Mutations in a nanobody against a HigA family antidote protein

The starting design was a 123-residue nanobody whose CDR2 and CDR3 loops sat against helices and adjoining loops of the target, a bacterial addiction module antidote protein of the HigA family. All structures and binding effects described here were computed, and none was measured.

Target sequence: MPIHPGETLHEDFMAPLGLSANQLAQMLEVPQNRVSEIVRGRRSVSADTALRLERAFGVSAQFWLNLQQQYDLILARRHAKGLKRIKPIAA

Starting nanobody, numbered sequentially along the chain: QVQLVESGGALVQPGGSLRLSCAASGFTFSINAMRWYRQAPGKEREWVAGIFLKYNYKSYEDSVKGRFTISRDDARNTVYLQMNSLKPEDTAVYYCAAGNTIVMTSAKYVDYWGQGTQVTVSS

Folding the sequences together gives this model.
């Protein structure tokens, strides 16, 4: 299974600092369920969330969005159908 | 527990280059981030650059972007700061720092500090 950015957020940022999802949501000024759903892998890290995480933790929004894109691409490859039928254009 | 030893500080002319090293012992499995800070006389210690080891994520303070490069040698437990195009404003004691927390920019969350190495950029 690919690692959801919420696992990174929980294991590498929140847990070492003793932050709960509720506490982080208050610090980010977002609804509580946004952080908890991200941590549980049920919600994507949006650009808005990535910017708030950058402000709070000092790790770029691009870092968070790259993690999200890697996760999305791995899942899409696993569940994709019909990719082989698409012919390369440049030939 | 964990010891950090900086080396490579020197007197250089403006526009020159210098490579700092930070050798670490006793911590190879528990540190998530390695960082460089600097402190000029009469100023607060400020973050310069950091590397998030698990992700090989590197970040730099704006005033050093494009001039400084952080890198690592895992076999020697060593982190480097390559400093190019040095300016008098870069004069400071440079500190290596390490921690289990991955908050890169706040010195509050540094678990281990090195002794510092002096960098002086002067005509």
């Amino acid at each position: 299974m690919p690692i959801h950015p919420g696992e990174t957020l929980h294991e590498d940022f929140m847990a070492p600092l003793g932050l709960s999802a509720n506490q982080l949501a208050q610090m980010l000024e977002v609804p509580q369920n946004r952080v908890s759903e991200i941590v549980r892998g049920r919600r994507s890290v949006s650009a808005d969330t990535a910017l708030r995480l950058e402000r709070a933790f000092g790790v770029s929004a691009q870092f968070w969005l790259n993690l999200q894109q890697q996760y999305d691409l791995i899942l899409a490859r696993r569940h994709a159908k019909g990719l082989k039928r698409i012919k390369p254009i440049a030939a | 527990q964990v010891q950090l030893v900086e080396s490579g500080g020197a007197l250089v002319q403006p526009g020159g280059s210098l490579r700092l090293s930070c050798a670490a012992s006793g911590f190879t499995f528990s540190i998530n981030a390695m960082r460089w800070y600097r402190q000029a006389p009469g100023k607060e210690r400020e973050w310069v650059a950091g590397i998030f080891l698990k992700y090989n994520y590197k970040s730099y303070e704006d005033s050093v972007k494009g001039r400084f490069t952080i890198s690592r040698d895992d076999a020697r437990n060593t982190v480097y700061l390559q400093m190019n195009s040095l300016k008098p404003e870069d004069t400071a004691v440079y500190y290596c720092a390490a921690g289990n927390t991955i908050v890169m920019t706040s010195a509050k969350y540094v678990d281990y500090w090195g002794q510092g190495t002096q960098v002086t950029v002067s005509s």

In CDR2, Phe52, Tyr55 and Tyr57 gathered around target Phe63, and Lys54 formed a salt bridge with target Asp12. In CDR3, Ile102 lay against target Asp12 and Phe13, while Val103 and Tyr109 met target Leu17. Each mutant was compared with its parent, the best design up to that point.

Phe52Val/Ile102Leu changed two residues that shared target Phe13, with Phe52 also touching target Phe63 and Ile102 target Asp12. The predicted call was reduced binding. The mutant could not be placed reliably on the target, so contacts offered no explanation, and neither mutation could be singled out.

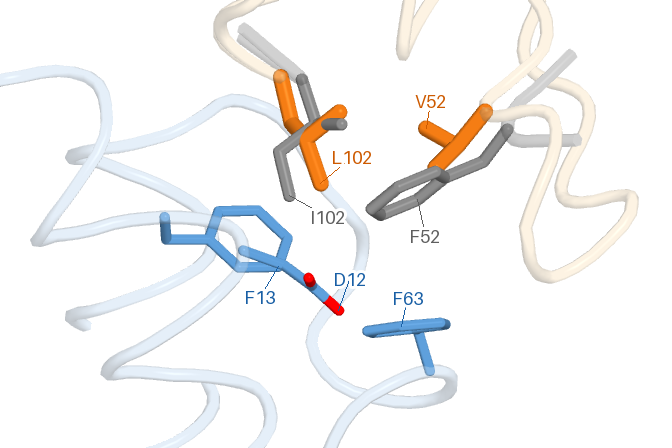
Phe52Val/Ile102Leu near target Asp12, Phe13 and Phe63, with old side chains in gray, new ones in orange and target residues in blue. Dashes in these pictures mark polar contacts in a single prediction; the text follows the consensus of the predictions, so the two can differ.

Phe52Leu/Tyr55Pro replaced both the ring against target Phe13 and Phe63 and the tyrosine that hydrogen-bonded to target Thr8 and Asp12. With this pair, the binder was expected to bind far less tightly. No dependable pose emerged. Removing both rings may have uncovered target Phe63, and proline may also have distorted CDR2.

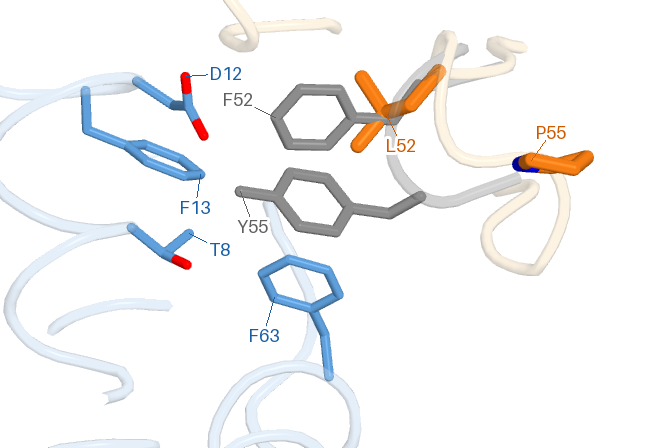
Phe52Leu/Tyr55Pro laid onto the parent's pose, with target Thr8, Asp12, Phe13 and Phe63.

Thr105His altered a CDR3 residue that had no lasting contact with the target. It amounted to a neutral mutation for predicted binding. The histidine only grazed target Gly58, probably too lightly to matter, and was not kept.

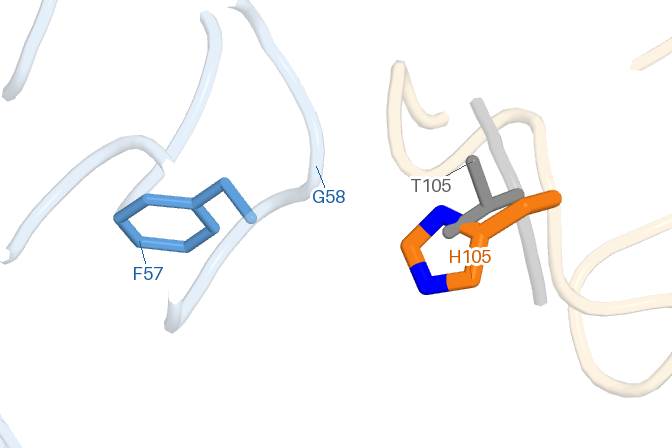
Thr105His beside target Phe57 and Gly58.

Tyr57Gln/Tyr109Ile removed a tyrosine that lay on target Val59 and Phe63 and hydrogen-bonded to target Ser60, along with the tyrosine on target Leu17. Computed binding dropped. The pose was uncertain, though a loss of aromatic surface was a plausible cause.

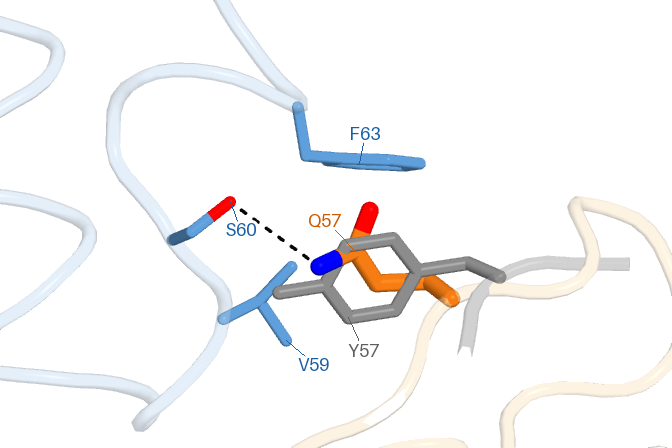
Tyr57Gln with target Val59, Ser60 and Phe63.

Ile102Phe put a ring where isoleucine had touched target Asp12 and Phe13. The prediction was for essentially no effect on binding, and the parent stayed. The ring merely brushed target Phe13, Phe57 and Val59, suggesting that its extra bulk found little use.

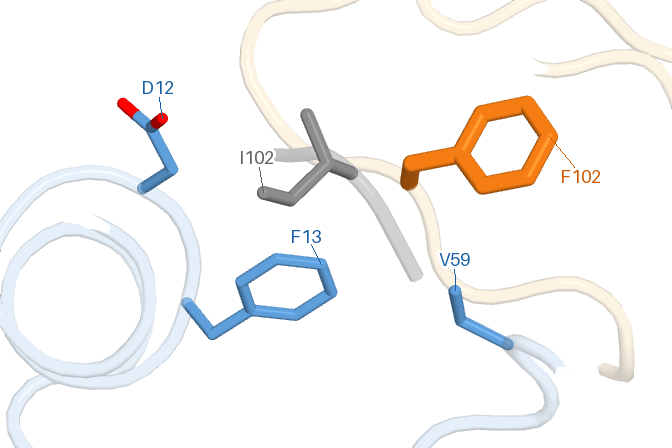
Ile102Phe near target Asp12, Phe13 and Val59.

Tyr109Leu exchanged the ring resting on target Leu17 for a smaller aliphatic side chain. The mutant was expected to bind about as tightly as the parent and was not kept. Leucine still met target Leu17, although binder Val103 lost touch with it. That contact apparently did not need a ring.

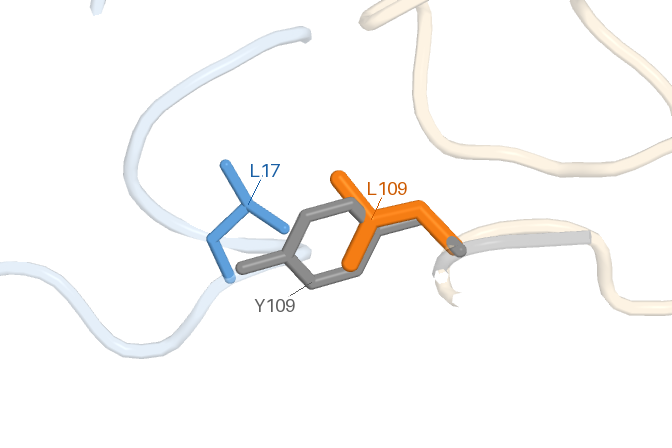
Tyr109Leu next to target Leu17.

Ile102Gly removed the side chain lying against target Asp12 and Phe13. This was an upgrade to predicted binding, and the mutant became the parent. Gly102 formed a backbone-to-backbone hydrogen bond with target Asp12, which also gained a hydrogen bond from binder Asn32 and lost the one from Tyr55. Binder Val103 shifted from target Leu17 to Phe13, and binder Tyr57 settled against target Ser60. Being small and flexible, glycine probably let the CDR3 backbone approach the target helix more closely.

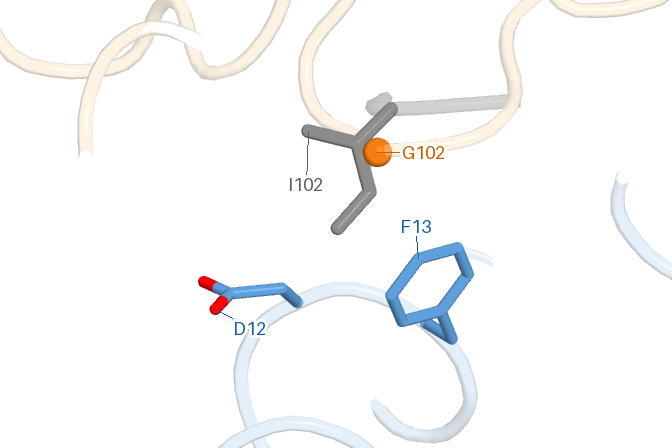
Ile102Gly with target Asp12 and Phe13.

Phe52Asp/Tyr55Phe put a charge in place of the ring that now touched target Thr8, Asp12, Phe13 and Phe63, and took the hydroxyl from the tyrosine bonded to target Thr8. Modelled binding fell sharply. No reliable pose remained. An aspartate would likely be unwelcome between aromatic rings and the acidic target Asp12, but the lost hydroxyl may also have counted.

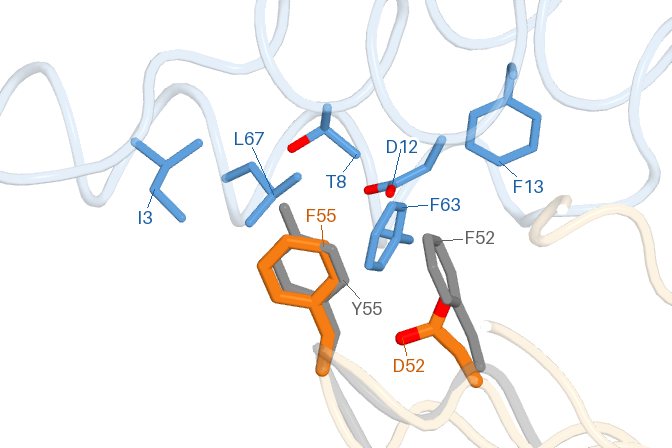
Phe52Asp/Tyr55Phe superimposed on the parent's pose, near target Thr8, Asp12, Phe13, Phe63 and Leu67.

Tyr57Arg/Thr101Ile changed the tyrosine spanning target Val59, Ser60 and Phe63, and the CDR3 threonine against target Pro16 and Leu17. The predicted call was greatly reduced binding. The complex was too uncertain to read, and this pair alone could not show which mutation was responsible.

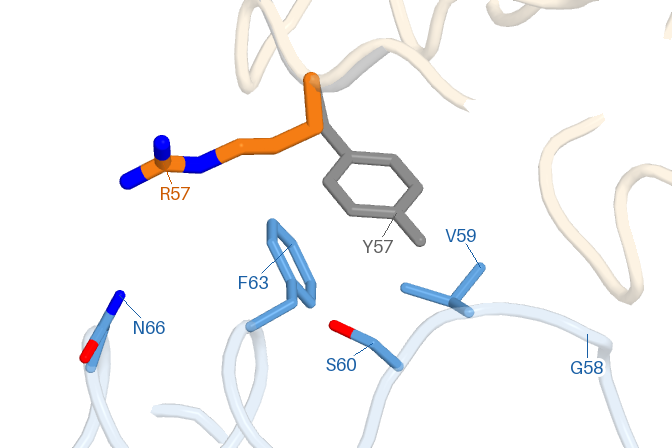
Tyr57Arg from the double mutant, laid onto the parent's pose by target Val59, Ser60 and Phe63.

Phe52Ile substituted a branched hydrophobic residue for the ring contacting target Thr8, Asp12, Phe13 and Phe63. The binder was expected to hold about as tightly, and Phe52 stayed. Isoleucine leaned on target Val59 instead. Binder Tyr55 regained its hydrogen bond to target Asp12, and Thr101 bonded to that residue's backbone, while Thr101 and Val103 left target Leu17 and Phe13, respectively. These gains and losses may have cancelled.

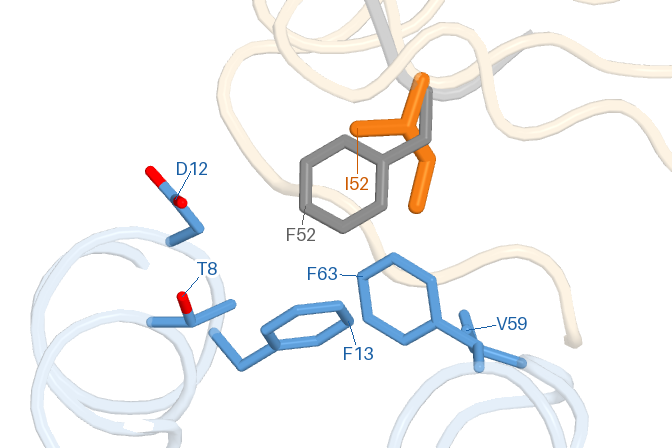
Phe52Ile among target Thr8, Asp12, Phe13, Val59 and Phe63.

Thr101Asn/Tyr109Gly altered two residues touching target Leu17, with the threonine also reaching target Pro16. The pair counted as a predicted upgrade to binding, and both mutations were carried forward. Asn101 kept the threonine's contacts, whereas Gly109 only skimmed target Leu17. The contacts did not explain the gain, which could not be assigned to either mutation.

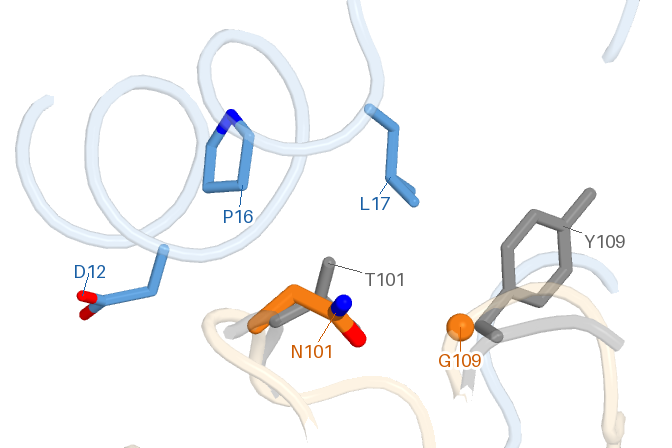
Thr101Asn/Tyr109Gly near target Asp12, Pro16 and Leu17.

Phe29Ser/Ala33Ser changed two CDR1 residues, neither in steady contact with the target. Computed binding rose, and this mutant became the parent. The serines made no steady contact either, so any effect was presumably indirect, perhaps through the shape of CDR1.

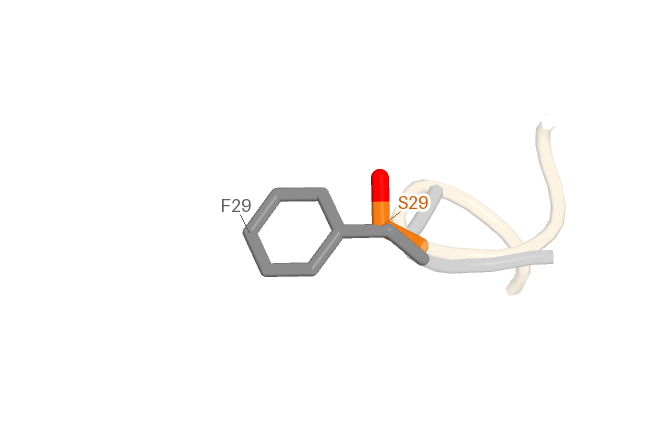
Phe29Ser, with no target residue near enough to be drawn.

Gly102Lys added a long, charged side chain where the binder's backbone bonded to that of target Asp12. The prediction was a large reduction in binding. The mutant had no well-defined pose. Lysine probably obstructed the close approach that glycine had allowed.

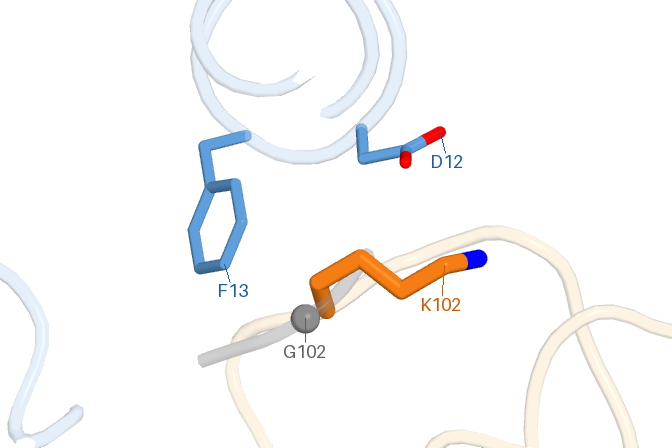
Gly102Lys beside target Asp12 and Phe13.

Val103Trp enlarged a residue that by now sat against target Phe13 and Phe57. With tryptophan, the binder was expected to bind less tightly. The ring touched target Leu17 and Phe57, and binder Met104 lost both its backbone hydrogen bond with target Phe57 and its contact with target Gly58. Binder Tyr55 gained a hydrogen bond to target Asp12, and Asn101 a contact with target Leu17, but these apparently did not make up for dislodging the neighboring backbone.

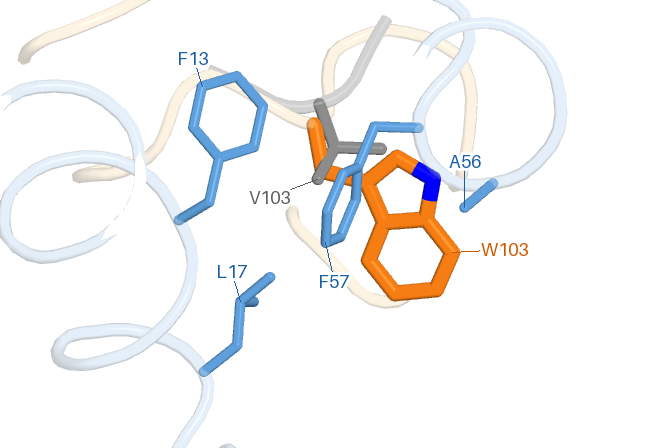
Val103Trp with target Phe13, Leu17, Ala56 and Phe57.

Phe52Asn/Asn101Phe replaced the ring on target Asp12, Phe13 and Phe63 with an amide, and the amide on target Pro16 with a ring. This was a major downgrade to modelled binding. No trustworthy pose was obtained. A polar residue at 52 probably suited the aromatic patch poorly, although bulk at 101 could have contributed.

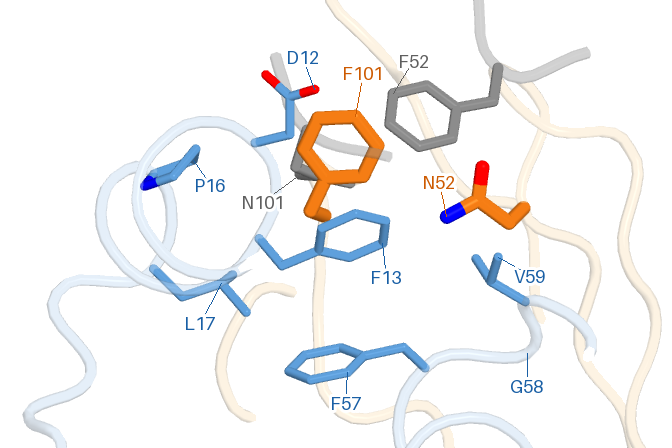
Phe52Asn/Asn101Phe near target Asp12, Phe13, Pro16, Leu17 and Val59.

Tyr55Ile replaced the tyrosine that hydrogen-bonded to target Thr8 and rested against target Thr8, Phe63 and Leu67. Predicted binding dropped steeply. The binder adopted a different pose, with isoleucine on target Val59 and Phe63, suggesting that hydrophobic character alone at 55 could not hold the original arrangement.

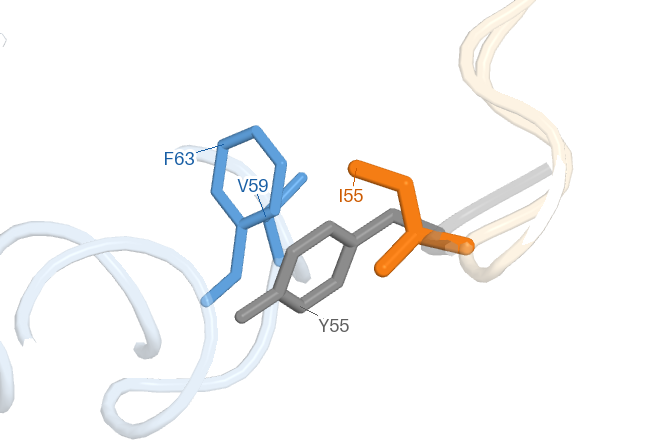
Tyr55Ile by target Val59 and Phe63, with the parent laid onto the mutant's pose.

Tyr57Arg, this time alone, removed the tyrosine that covered target Val59, Ser60 and Phe63 and bonded to the backbone of Ser60. The predicted call was much weaker binding. The binder's placement was unresolved. A flexible, charged side chain seemed a poor substitute on this largely nonpolar surface, and may also have been enough to account for the result with Tyr57Arg/Thr101Ile.

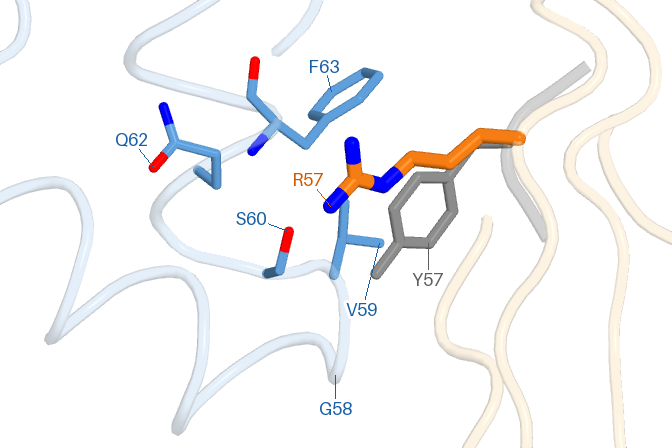
Tyr57Arg laid onto the parent's pose, with target Val59, Ser60, Gln62 and Phe63.

Tyr55Asn put a short amide in place of the ring that reached target Thr8, Phe63 and Leu67. The mutant was expected to bind far less tightly. It gave no dependable pose. Taken with Tyr55Ile, this suggested that the position needed tyrosine's length and aromatic face, perhaps together with its hydroxyl.

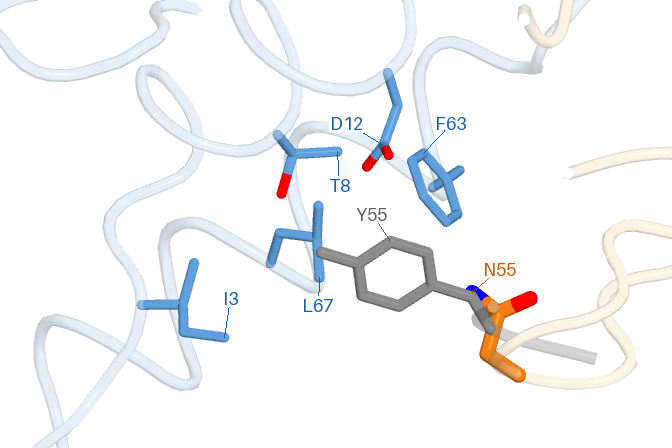
Tyr55Asn superimposed on the parent's pose, near target Thr8, Asp12, Phe63 and Leu67.

Tyr57Ser/Thr105Gln shortened the residue lying across target Val59, Ser60 and Phe63 and lengthened one that grazed target Gly58. The pair amounted to a severe downgrade to predicted binding. Ser57 touched only target Phe63, without the hydrogen bond to target Ser60, while Gln105 rested on target Gly58. Binder Val103 traded target Phe57 for Leu17. Given the other mutants at 57, loss of the tyrosine was the likelier cause, though it was not isolated here.

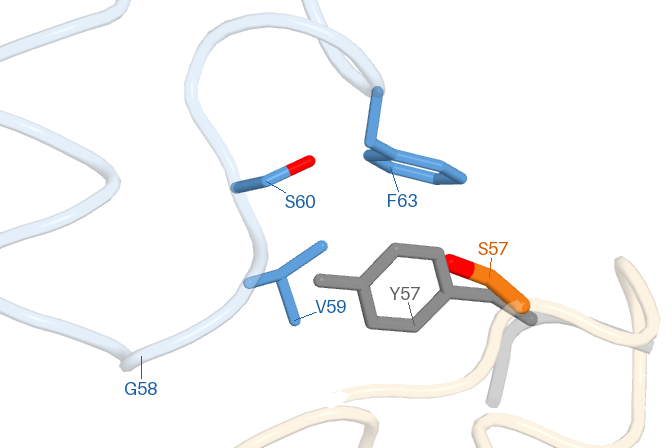
Tyr57Ser with target Gly58, Val59, Ser60 and Phe63.

The best design overall was Phe29Ser/Ala33Ser/Thr101Asn/Ile102Gly/Tyr109Gly. It was predicted to bind far better than the starting design, and its interface was modelled with confidence.

Final sequence: QVQLVESGGALVQPGGSLRLSCAASGFTSSINSMRWYRQAPGKEREWVAGIFLKYNYKSYEDSVKGRFTISRDDARNTVYLQMNSLKPEDTAVYYCAAGNNGVMTSAKGVDYWGQGTQVTVSS

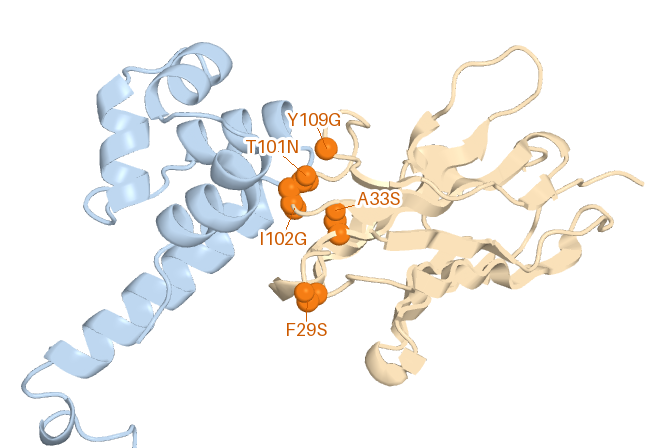
The final complex, with the target in pale blue, the binder in pale orange and side chains that differ from the start as orange spheres.

The predictions favored a binder with an aromatic CDR2 around target Phe63. Tyrosine was preferred at 55, where it hydrogen-bonded to target Thr8 and reached target Leu67, and at 57, where it covered target Val59 and bonded to the backbone of target Ser60. Position 52 appeared to need a hydrophobic side chain, with phenylalanine and isoleucine about equal. Binder Lys54 and Asn32 supplied a salt bridge and a hydrogen bond to target Asp12, although neither was varied.

In CDR3, the predictions favored close backbone contact: glycine at 102 bonded to target Asp12, Met104 bonded to target Phe57, and between them a compact valine met target Phe13 and Phe57. Asn101, against target Pro16, was favored together with Gly109, and Ser29 together with Ser33, each only as a pair. The changes to avoid, by these predictions, were replacing either Tyr55 or Tyr57, putting lysine at 102 or tryptophan at 103, and probably placing a polar or acidic residue at 52.